We start with an antibody Fv, a heavy-chain and a light-chain variable domain, and its target, a RelE/ParE family toxin from a type II toxin-antitoxin system in Maricaulis. Toxins of this family are typically held in check by a partner antitoxin. Everything I say about binding here, structures and outcomes alike, comes out of computation; none of it has been measured at the bench. Residues are numbered straight along each chain, so these are not standard antibody numbers.

Target, the toxin: MKVVRLSSFDRNARKAGVTEGLVADLARRLVEDPTVGDVIKGTGGVRKIRFALPGRGRSGGGRAIYLALVVEETIFLILAYKKASQEDLTAEQKKRIRALVEELKR

Starting binder, heavy chain then light chain: VH: DVQLQESGPGLVKPSQSLSLTCTVTGYSITSGYYWNWIRQFPGNELEWMGYINYEGDIDYNPSLKSRISITRDTSKNQFFLQLNPVTTEDTATYYCARTLEFIAGLEYWGQGTLVTVSA VL: DIKMTQSPSLMSASPGEKVTMTCSASSSVNPVYWYQQKPRSSPKPWIYLTNRLASGVPARFSGSGSGTSYSLTISSMEAEDAATYYCQQYSNGVITFGAGTKLEIK

Predicted complex (target, then binder):
């Protein structure tokens, strides 16, 4: 399995405080089980994976949401964000993600 | 059709401020994507300068961080570059360009505008 | 900062020849993007996500590579392919370009 980090993932991971260690853990988990997380309806197979963030000054941190797509031997990491800072994807966001998915599957 | 067009003074004196405008037509700069400034030196080397995205978030090339400002006017669908102060080493063709929301490819480039920094 | 080194800086090819140019990164990058630029014109997107052709790019072009080593290949040189080609990467919030390979027709 090959992991490809899209620039949107890297940008959003930096903003969300997601460390390289957390990304490595996510990638390892997806390599072991590509069916982790829930498929997001209308995206052409993008999976939503929840991960705990390390705490800051108190026990427990927030939750990170990762969006990933598996195509054959490749795992694409699409987005990362804090659960508290973003709600469910809008119809417009799903449309843009679906267009990306169709491109990645070519 | 999405189009980007650079505008601004072609001649700037050393130690002054370089100010450029990118006017975008065919797409709202608040609807998506990342809106970039790139420059090309007389020896043809390309340098990415920074972006402002559809949410107003900014990121700069660390090499320019002390001198660069990127801003926007969403009512005019424009974004701006300010580089202050400039030296003759800032003589270049300046481009604005759009990267996709999910990938870092620069898809639509303006025609470019030459800025000469000369006493 | 990741340095992108293109080789050769200048090359020539006759019509019909296979052309390969390389882009090396100082540390691992993925993916890489390529641009074609002709005199007095802005760069044009040519190859994205390492190996996918931008719209309107002839099928004789291909991209490949991983890690620190990437290439652009033209299977059969045509006169219109004479241009300068730039590679590009994105990592840690920074876009960097190679210095370009100038390709001339013999």
């Amino acid at each position: 399995m090959k992991v490809v980090r899209l620039s949107s993932f890297d940008r959003n991971a930096r903003k969300a405080g997601v460390t390289e260690g957390l990304v490595a853990d996510l990638a390892r988990r997806l390599v072991e089980d590509p069916t982790v997380g829930d498929v997001i309806k209308g995206t052409g197979g993008v999976r939503k994976i929840r991960f705990a963030l390390p705490g800051r000054g108190r026990s427990g941190g927030g939750r990170a949401i990762y969006l990933a797509l598996v195509v054959e031997e490749t795992i694409f990491l699409i987005l990362a964000y804090k659960k508290a800072s973003q709600e469910d994807l809008t119809a417009e966001q799903k449309k843009r993600i679906r267009a990306l998915v169709e491109e990645l599957k070519r | 059709d999405v189009q980007l067009q650079e505008s601004g003074p072609g001649l700037v004196k050393p130690s002054q401020s370089l100010s450029l405008t990118c006017t975008v037509t065919g797409y709202s700069i608040t609807s998506g994507y990342y809106w970039n400034w790139i420059r090309q030196f007389p020896g043809n080397e390309l340098e990415w300068m920074g972006y402002i995205n559809y949410e107003g978030d900014i990121d700069y090339n660390p090499s320019l961080k002390s001198r660069i400002s990127i801003t926007r006017d969403t009512s005019k669908n424009q974004f701006f570059l300010q580089l202050n102060p400039v030296t003759t080493e800032d003589t270049a063709t300046y481009y604005c360009a759009r990267t996709l929301e999910f990938i870092a490819g620069l898809e639509y480039w303006g025609q470019g505008t030459l800025v000469t920094v000369s006493a | 900062d990741i340095k992108m080194t293109q080789s050769p800086s200048l090359m020539s090819a006759s019509p019909g020849e296979k052309v390969t140019m390389t882009c090396s990164a100082s540390s691992s990058v993925n993916p890489v993007y390529w641009y074609q630029q002709k005199p007095r014109s802005s760069p044009k997107p040519w190859i994205y996500l390492t190996n996918r052709l931008a719209s309107g790019v002839p099928a004789r072009f291909s991209g490949s590579g991983s890690g620190t080593s990437y290439s652009l290949t033209i299977s059969s040189m045509e006169a219109e392919d004479a241009a300068t080609y730039y590679c590009q990467q994105y990592s840690n919030g920074v876009i960097t370009f190679g210095a370009g390979t100038k390709l001339e027709i013999k």

In the starting model, the antibody sits on a strongly basic face of the toxin. Heavy-chain D57 and D59 form salt bridges with the toxin's K15 and R14, and heavy-chain E101 pairs with its R96. Heavy-chain F102, in CDR-H3, lies against S8, I78, R96, I97 and L100 of the toxin, while its backbone hydrogen-bonds to S7 and S8. Heavy-chain Y34 and light-chain Y90 both cover the toxin's R11. On the far side, light-chain Y48 and R52 hold the stretch around E103 and L104. Each trial changes the best design so far, which I'll call the current lead.

Trial 1. Given heavy-chain G32->Q, the variant is expected to surpass the starting design in binding the target, so it becomes the current lead. This CDR-H1 glycine has no steady contact with the toxin; the glutamine lies against its R96. The likely reason is simply size: glycine has no side chain to offer. Light-chain N30 and P31 also pick up contacts with the toxin's V3 and V4, while heavy-chain F102 loses its backbone hydrogen bond to S8.

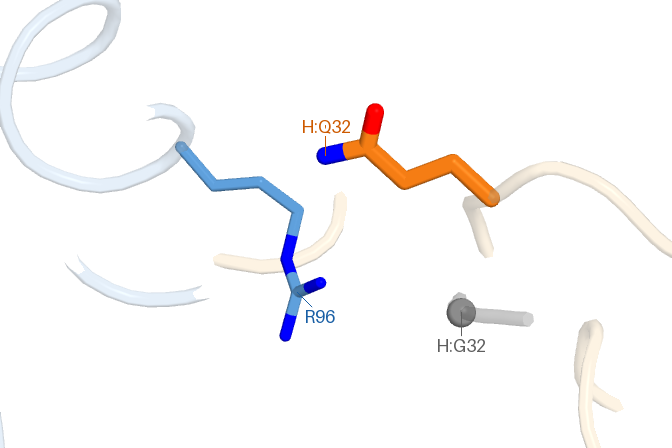
Heavy-chain G32->Q near the toxin's R96, with the old side chain in gray, the new one in orange and the target in blue. Each close-up shows one of several predicted models, with close polar atoms joined by dashes; the text goes by what most predictions agree on, which may be fewer bonds.

Trial 2. If heavy-chain Y34->D + heavy-chain F102->M is engineered into this binder, the target is predicted to find it a looser partner, and the current lead stays. D34 swaps the tyrosine's packing and hydrogen bond on the toxin's R11 for a salt bridge. M102 still covers much of the same patch but no longer touches I78. One plausible reason is the loss of aromatic surface at both positions, though the pair can't be separated here.

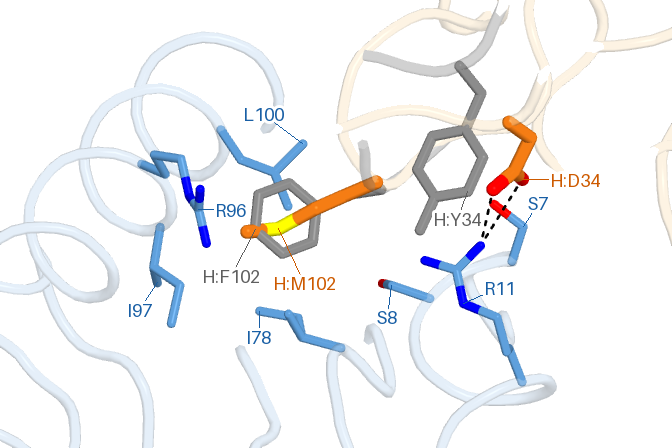
Heavy-chain Y34->D and F102->M, with the toxin's S7, S8, R11, I78, R96, I97 and L100.

Trial 3. Here's the takeaway for heavy-chain E101->S: binding is predicted to deteriorate badly, and the current lead stays. In the lead, this CDR-H3 glutamate packs against the toxin's R96 and forms a salt bridge with it. With serine, the model doesn't settle on a pose we can trust, so there are no new contacts to read. Serine is small and uncharged, which probably leaves R96 without its partner.

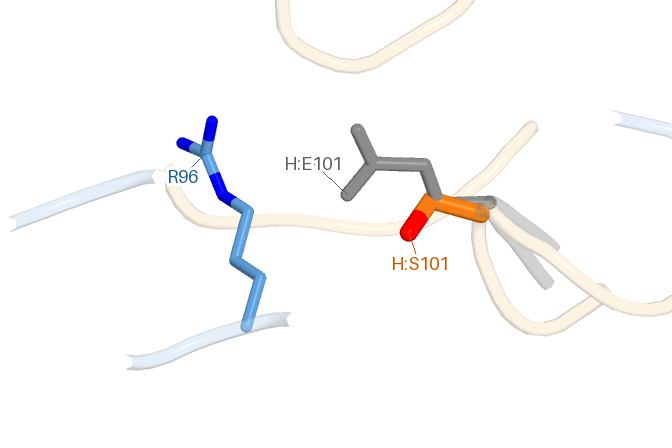
Heavy-chain E101->S beside the toxin's R96.

Trial 4. Scored heavy-chain Y54->G + light-chain N30->E + light-chain Y90->F. Predicted verdict: gain, and this triple change is the new current lead. Heavy-chain Y54 only grazes the toxin's R96, and G54 has no steady contact. Light-chain E30 gives up hydrogen bonds to V3 and R5, keeps its packing on V4 and forms a salt bridge with K2. Light-chain F90 stays on S7 and D10 but leaves R11. The new negative charge near a lysine may help, but credit belongs to the three together.

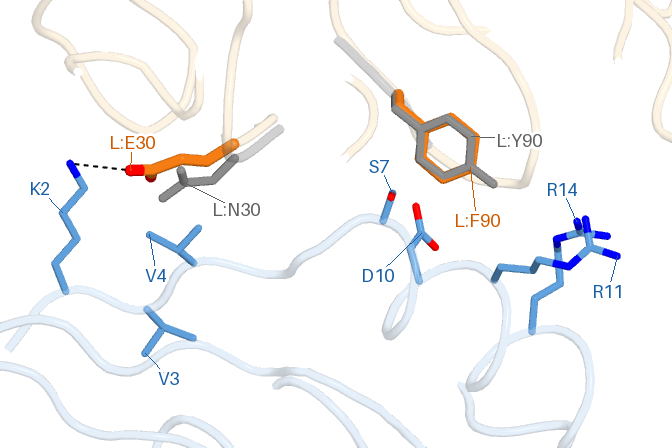
Light-chain N30->E and Y90->F, with the toxin's K2, V3, V4, S7, D10, R11 and R14.

Trial 5. Given light-chain S91->T, the variant is expected to roughly equal the current lead in binding the target, so the lead stays. This CDR-L3 residue only brushes the toxin's D10, and so does the threonine. The added methyl group is small and seems to find nothing new to hold.

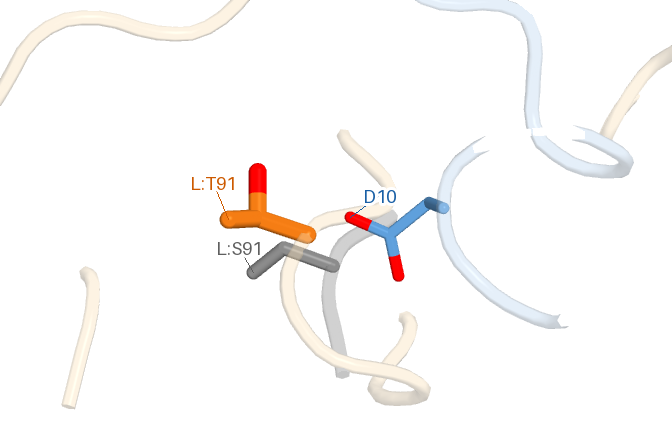
Light-chain S91->T near the toxin's D10.

Trial 6. If heavy-chain L100->R + light-chain P31->I is engineered into this binder, the target is predicted to find it a tighter partner, and the pair is carried forward as the current lead. Heavy-chain L100 makes no steady contact; R100 forms a salt bridge with the toxin's E103. Light-chain I31 keeps the proline's packing on V4 and adds L6. Neighboring light-chain E30 shifts its salt bridge from K2 to R5. Opposite charge at E103 and more greasy contact at L6 both look helpful, but this trial doesn't say which matters more.

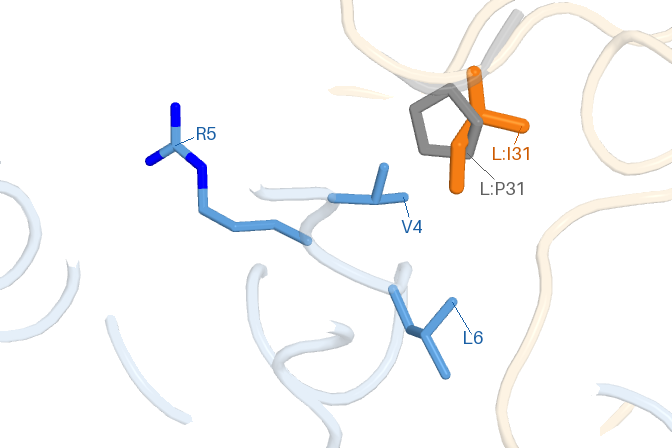
Light-chain P31->I, with the toxin's V4, R5 and L6.

Trial 7. Here's the takeaway for heavy-chain E101->D: binding is predicted to deteriorate by a large margin, and the current lead stays. D101 keeps the salt bridge with the toxin's R96 but loses the packing against it. The charge is the same and the side chain is shorter, so the length of glutamate probably matters here as well as its charge.

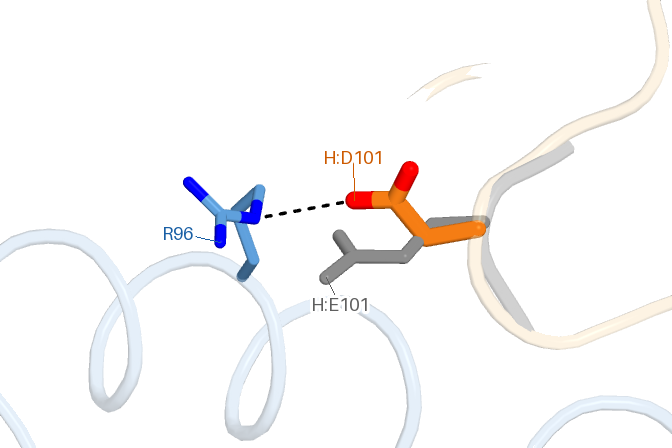
Heavy-chain E101->D beside the toxin's R96.

Trial 8. Scored heavy-chain Y51->W + heavy-chain R100->Q + heavy-chain F102->W. Predicted verdict: loss, so the current lead stays. W51 merely skims the toxin's R11, where the tyrosine packs. Q100 has no charge to pair with E103, and that salt bridge is gone. W102 keeps the backbone hydrogen bonds to S7 and S8 but no longer packs on S8. The missing charge pair is a reasonable suspect, though three changes share the blame.

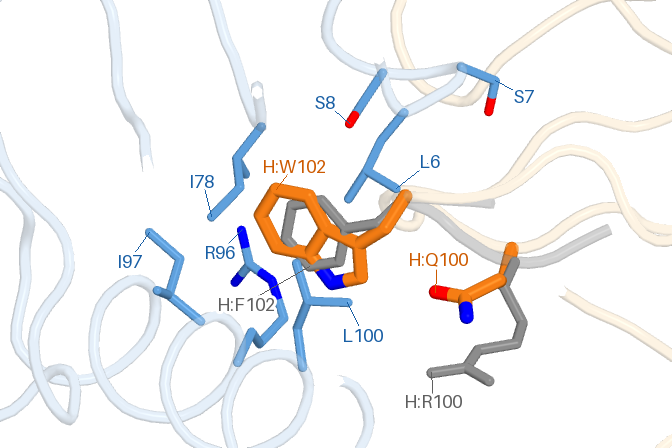
Heavy-chain R100->Q and F102->W, with the toxin's L6, S7, S8, I78, R96, I97 and L100.

Trial 9. Given light-chain F90->Y, the variant is expected to come out about level with the current lead in binding the target, and the lead stays. Both rings pack on the toxin's S7 and D10; the tyrosine loses touch with R11. The hydroxyl is the only difference between the two side chains, and it appears to matter little here.

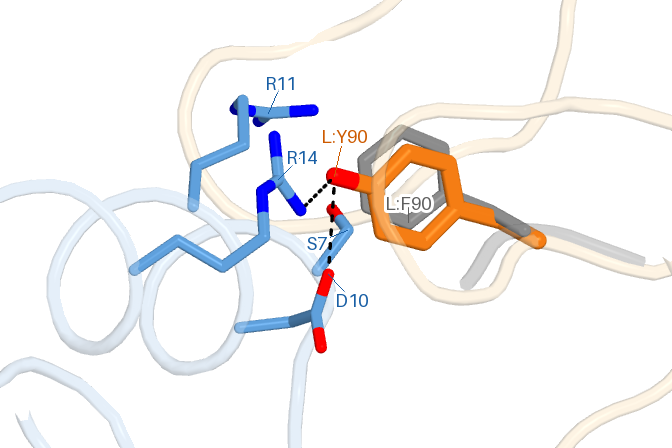
Light-chain F90->Y, with the toxin's S7, D10, R11 and R14.

Trial 10. If heavy-chain Y34->E is engineered into this binder, the target is predicted to find it a looser partner, and the current lead stays. That's awkward, because E34 still packs on the toxin's R11 and adds a salt bridge to it, and heavy-chain I103 gains contact with L6. The contacts don't explain the loss. Perhaps the aromatic ring is worth more here than the charge.

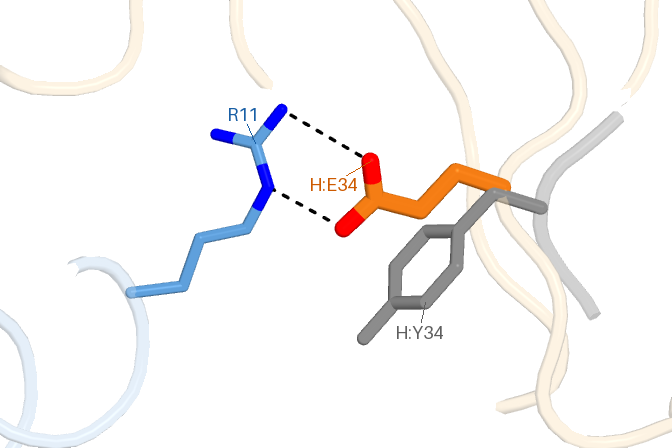
Heavy-chain Y34->E beside the toxin's R11.

Trial 11. Here's the takeaway for heavy-chain Q32->G + heavy-chain R100->H + light-chain E30->N: binding is predicted to deteriorate, and the current lead stays. G32 drops the contact with the toxin's R96, H100 loses the salt bridge with E103, and N30 loses the one with R5 along with the packing on V4. Fewer charge pairs may well be the cause, but the three changes can't be ranked.

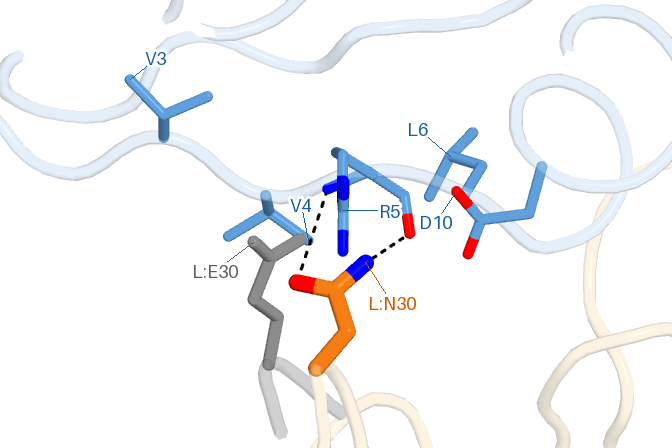
Light-chain E30->N, with the toxin's V3, V4, R5, L6 and D10.

Trial 12. Scored heavy-chain D57->I. Predicted verdict: neutral, near enough, so the current lead stays. The aspartate's salt bridge with the toxin's K15 disappears, and the isoleucine finds no steady contact in its place. This charge pair probably contributes little overall.

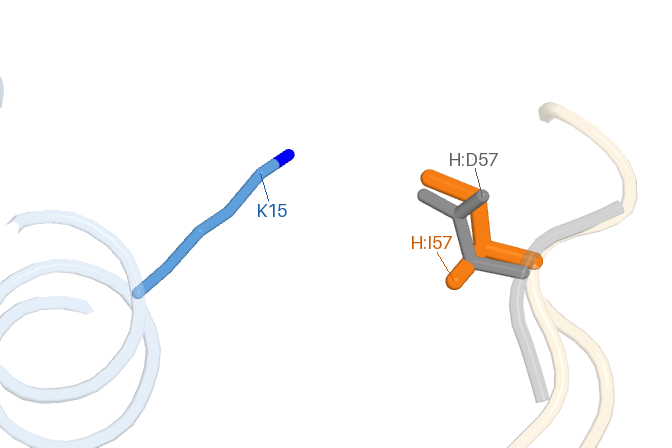
Heavy-chain D57->I near the toxin's K15.

Trial 13. Given heavy-chain F102->W + light-chain I31->L + light-chain G93->H, the variant is expected to fall short of the current lead in binding the target, and the lead stays. W102 keeps every listed contact of the phenylalanine. L31 holds V4 but loses L6. H93 reaches the toxin's R11 and R14, yet the backbone hydrogen bonds from light-chain N92 and G93 to D10 both go. Histidine's bulk may disturb that loop, though no single change can be blamed.

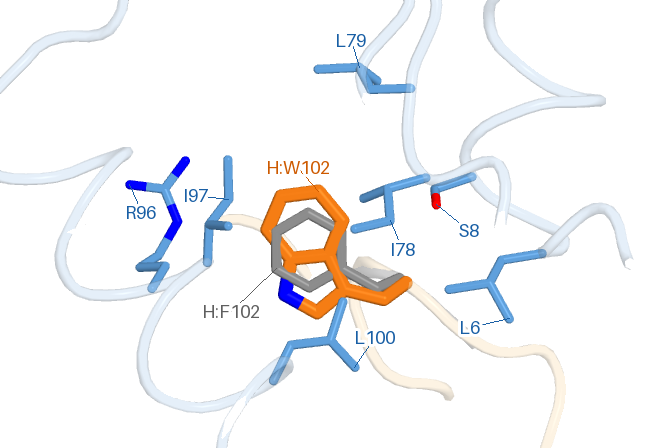
Heavy-chain F102->W, with the toxin's L6, S8, I78, L79, R96, I97 and L100.

Trial 14. If heavy-chain R100->Y is engineered into this binder, the target is predicted to find it a looser partner, and the current lead stays. Y100 only grazes the toxin's R11, R96 and L100, and the salt bridge with E103 is lost. Tyrosine has no positive charge to offer that glutamate, which is the likely reason.

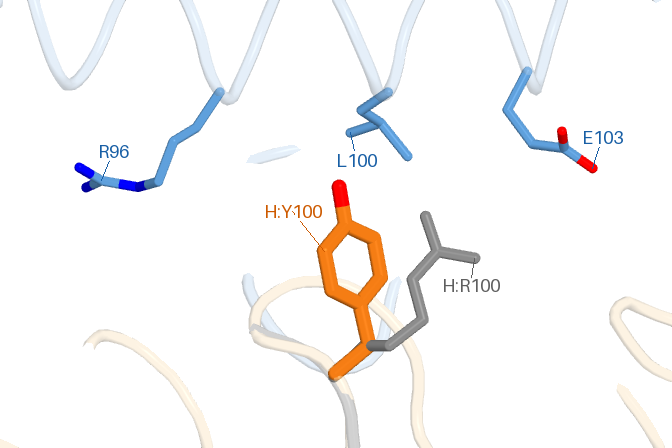
Heavy-chain R100->Y, with the toxin's R96, L100 and E103.

Trial 15. Here's the takeaway for heavy-chain F102->I + light-chain S91->H + light-chain N92->H: binding is predicted to deteriorate severely, and the current lead stays. None of the three new residues has a reliably modelled position, so their contacts can't be read. Isoleucine lacks the aromatic ring that covers the toxin's hydrophobic patch, which may contribute, but the two histidines arrive with it.

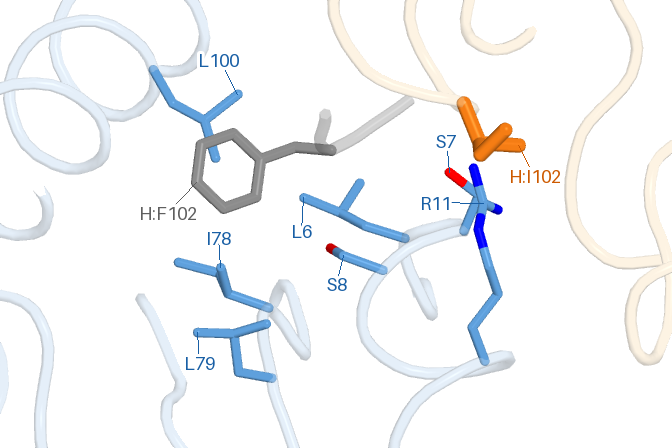
Heavy-chain F102->I laid onto the earlier design's pose, with the toxin's L6, S7, S8, R11, I78, L79 and L100.

So the best design overall is the one from trial 6, predicted to bind far better than the starting antibody, with a confidently modelled interface. It carries heavy-chain Q32, G54 and R100, and light-chain E30, I31 and F90.

Final binder, heavy chain then light chain: VH: DVQLQESGPGLVKPSQSLSLTCTVTGYSITSQYYWNWIRQFPGNELEWMGYINGEGDIDYNPSLKSRISITRDTSKNQFFLQLNPVTTEDTATYYCARTREFIAGLEYWGQGTLVTVSA VL: DIKMTQSPSLMSASPGEKVTMTCSASSSVEIVYWYQQKPRSSPKPWIYLTNRLASGVPARFSGSGSGTSYSLTISSMEAEDAATYYCQQFSNGVITFGAGTKLEIK

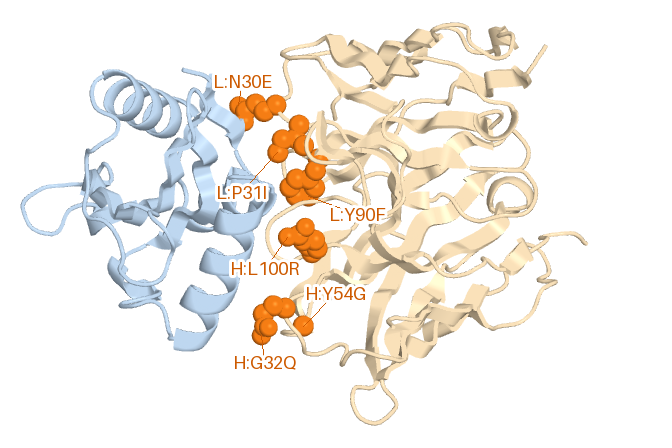
The whole final complex, target in pale blue and binder in pale orange, with the side chains that differ from the start as orange spheres.

What does this toxin want from a binder? The predictions favor, above all, a glutamate at heavy-chain 101, facing the toxin's R96. Serine and aspartate, each tried alone, both cost a great deal, so keep the charge and the length. Next to it, keep phenylalanine at heavy-chain 102 over the hydrophobic patch. Methionine, tryptophan and isoleucine all appear in losing variants, but always with other changes, so that advice is less certain.

At heavy-chain 100, favor arginine opposite E103; tyrosine alone loses ground, and glutamine and histidine do so in company. At heavy-chain 34, favor tyrosine over R11, since glutamate alone is worse despite its salt bridge. At heavy-chain 32, glutamine beats glycine.

On the light chain, a glutamate at 30 near K2 and R5 and an isoleucine at 31 against V4 and L6 look favorable, though neither is tested alone. Position 90 accepts phenylalanine or tyrosine, 91 tolerates threonine, and heavy-chain 57 can apparently lose its charge. Be wary of histidines at light-chain 91 to 93, where the backbone holds D10, although they too are never tested alone. The broader lesson is that a basic surface rewards acidic side chains only in the right places: a new salt bridge, by itself, doesn't guarantee a better predicted binder.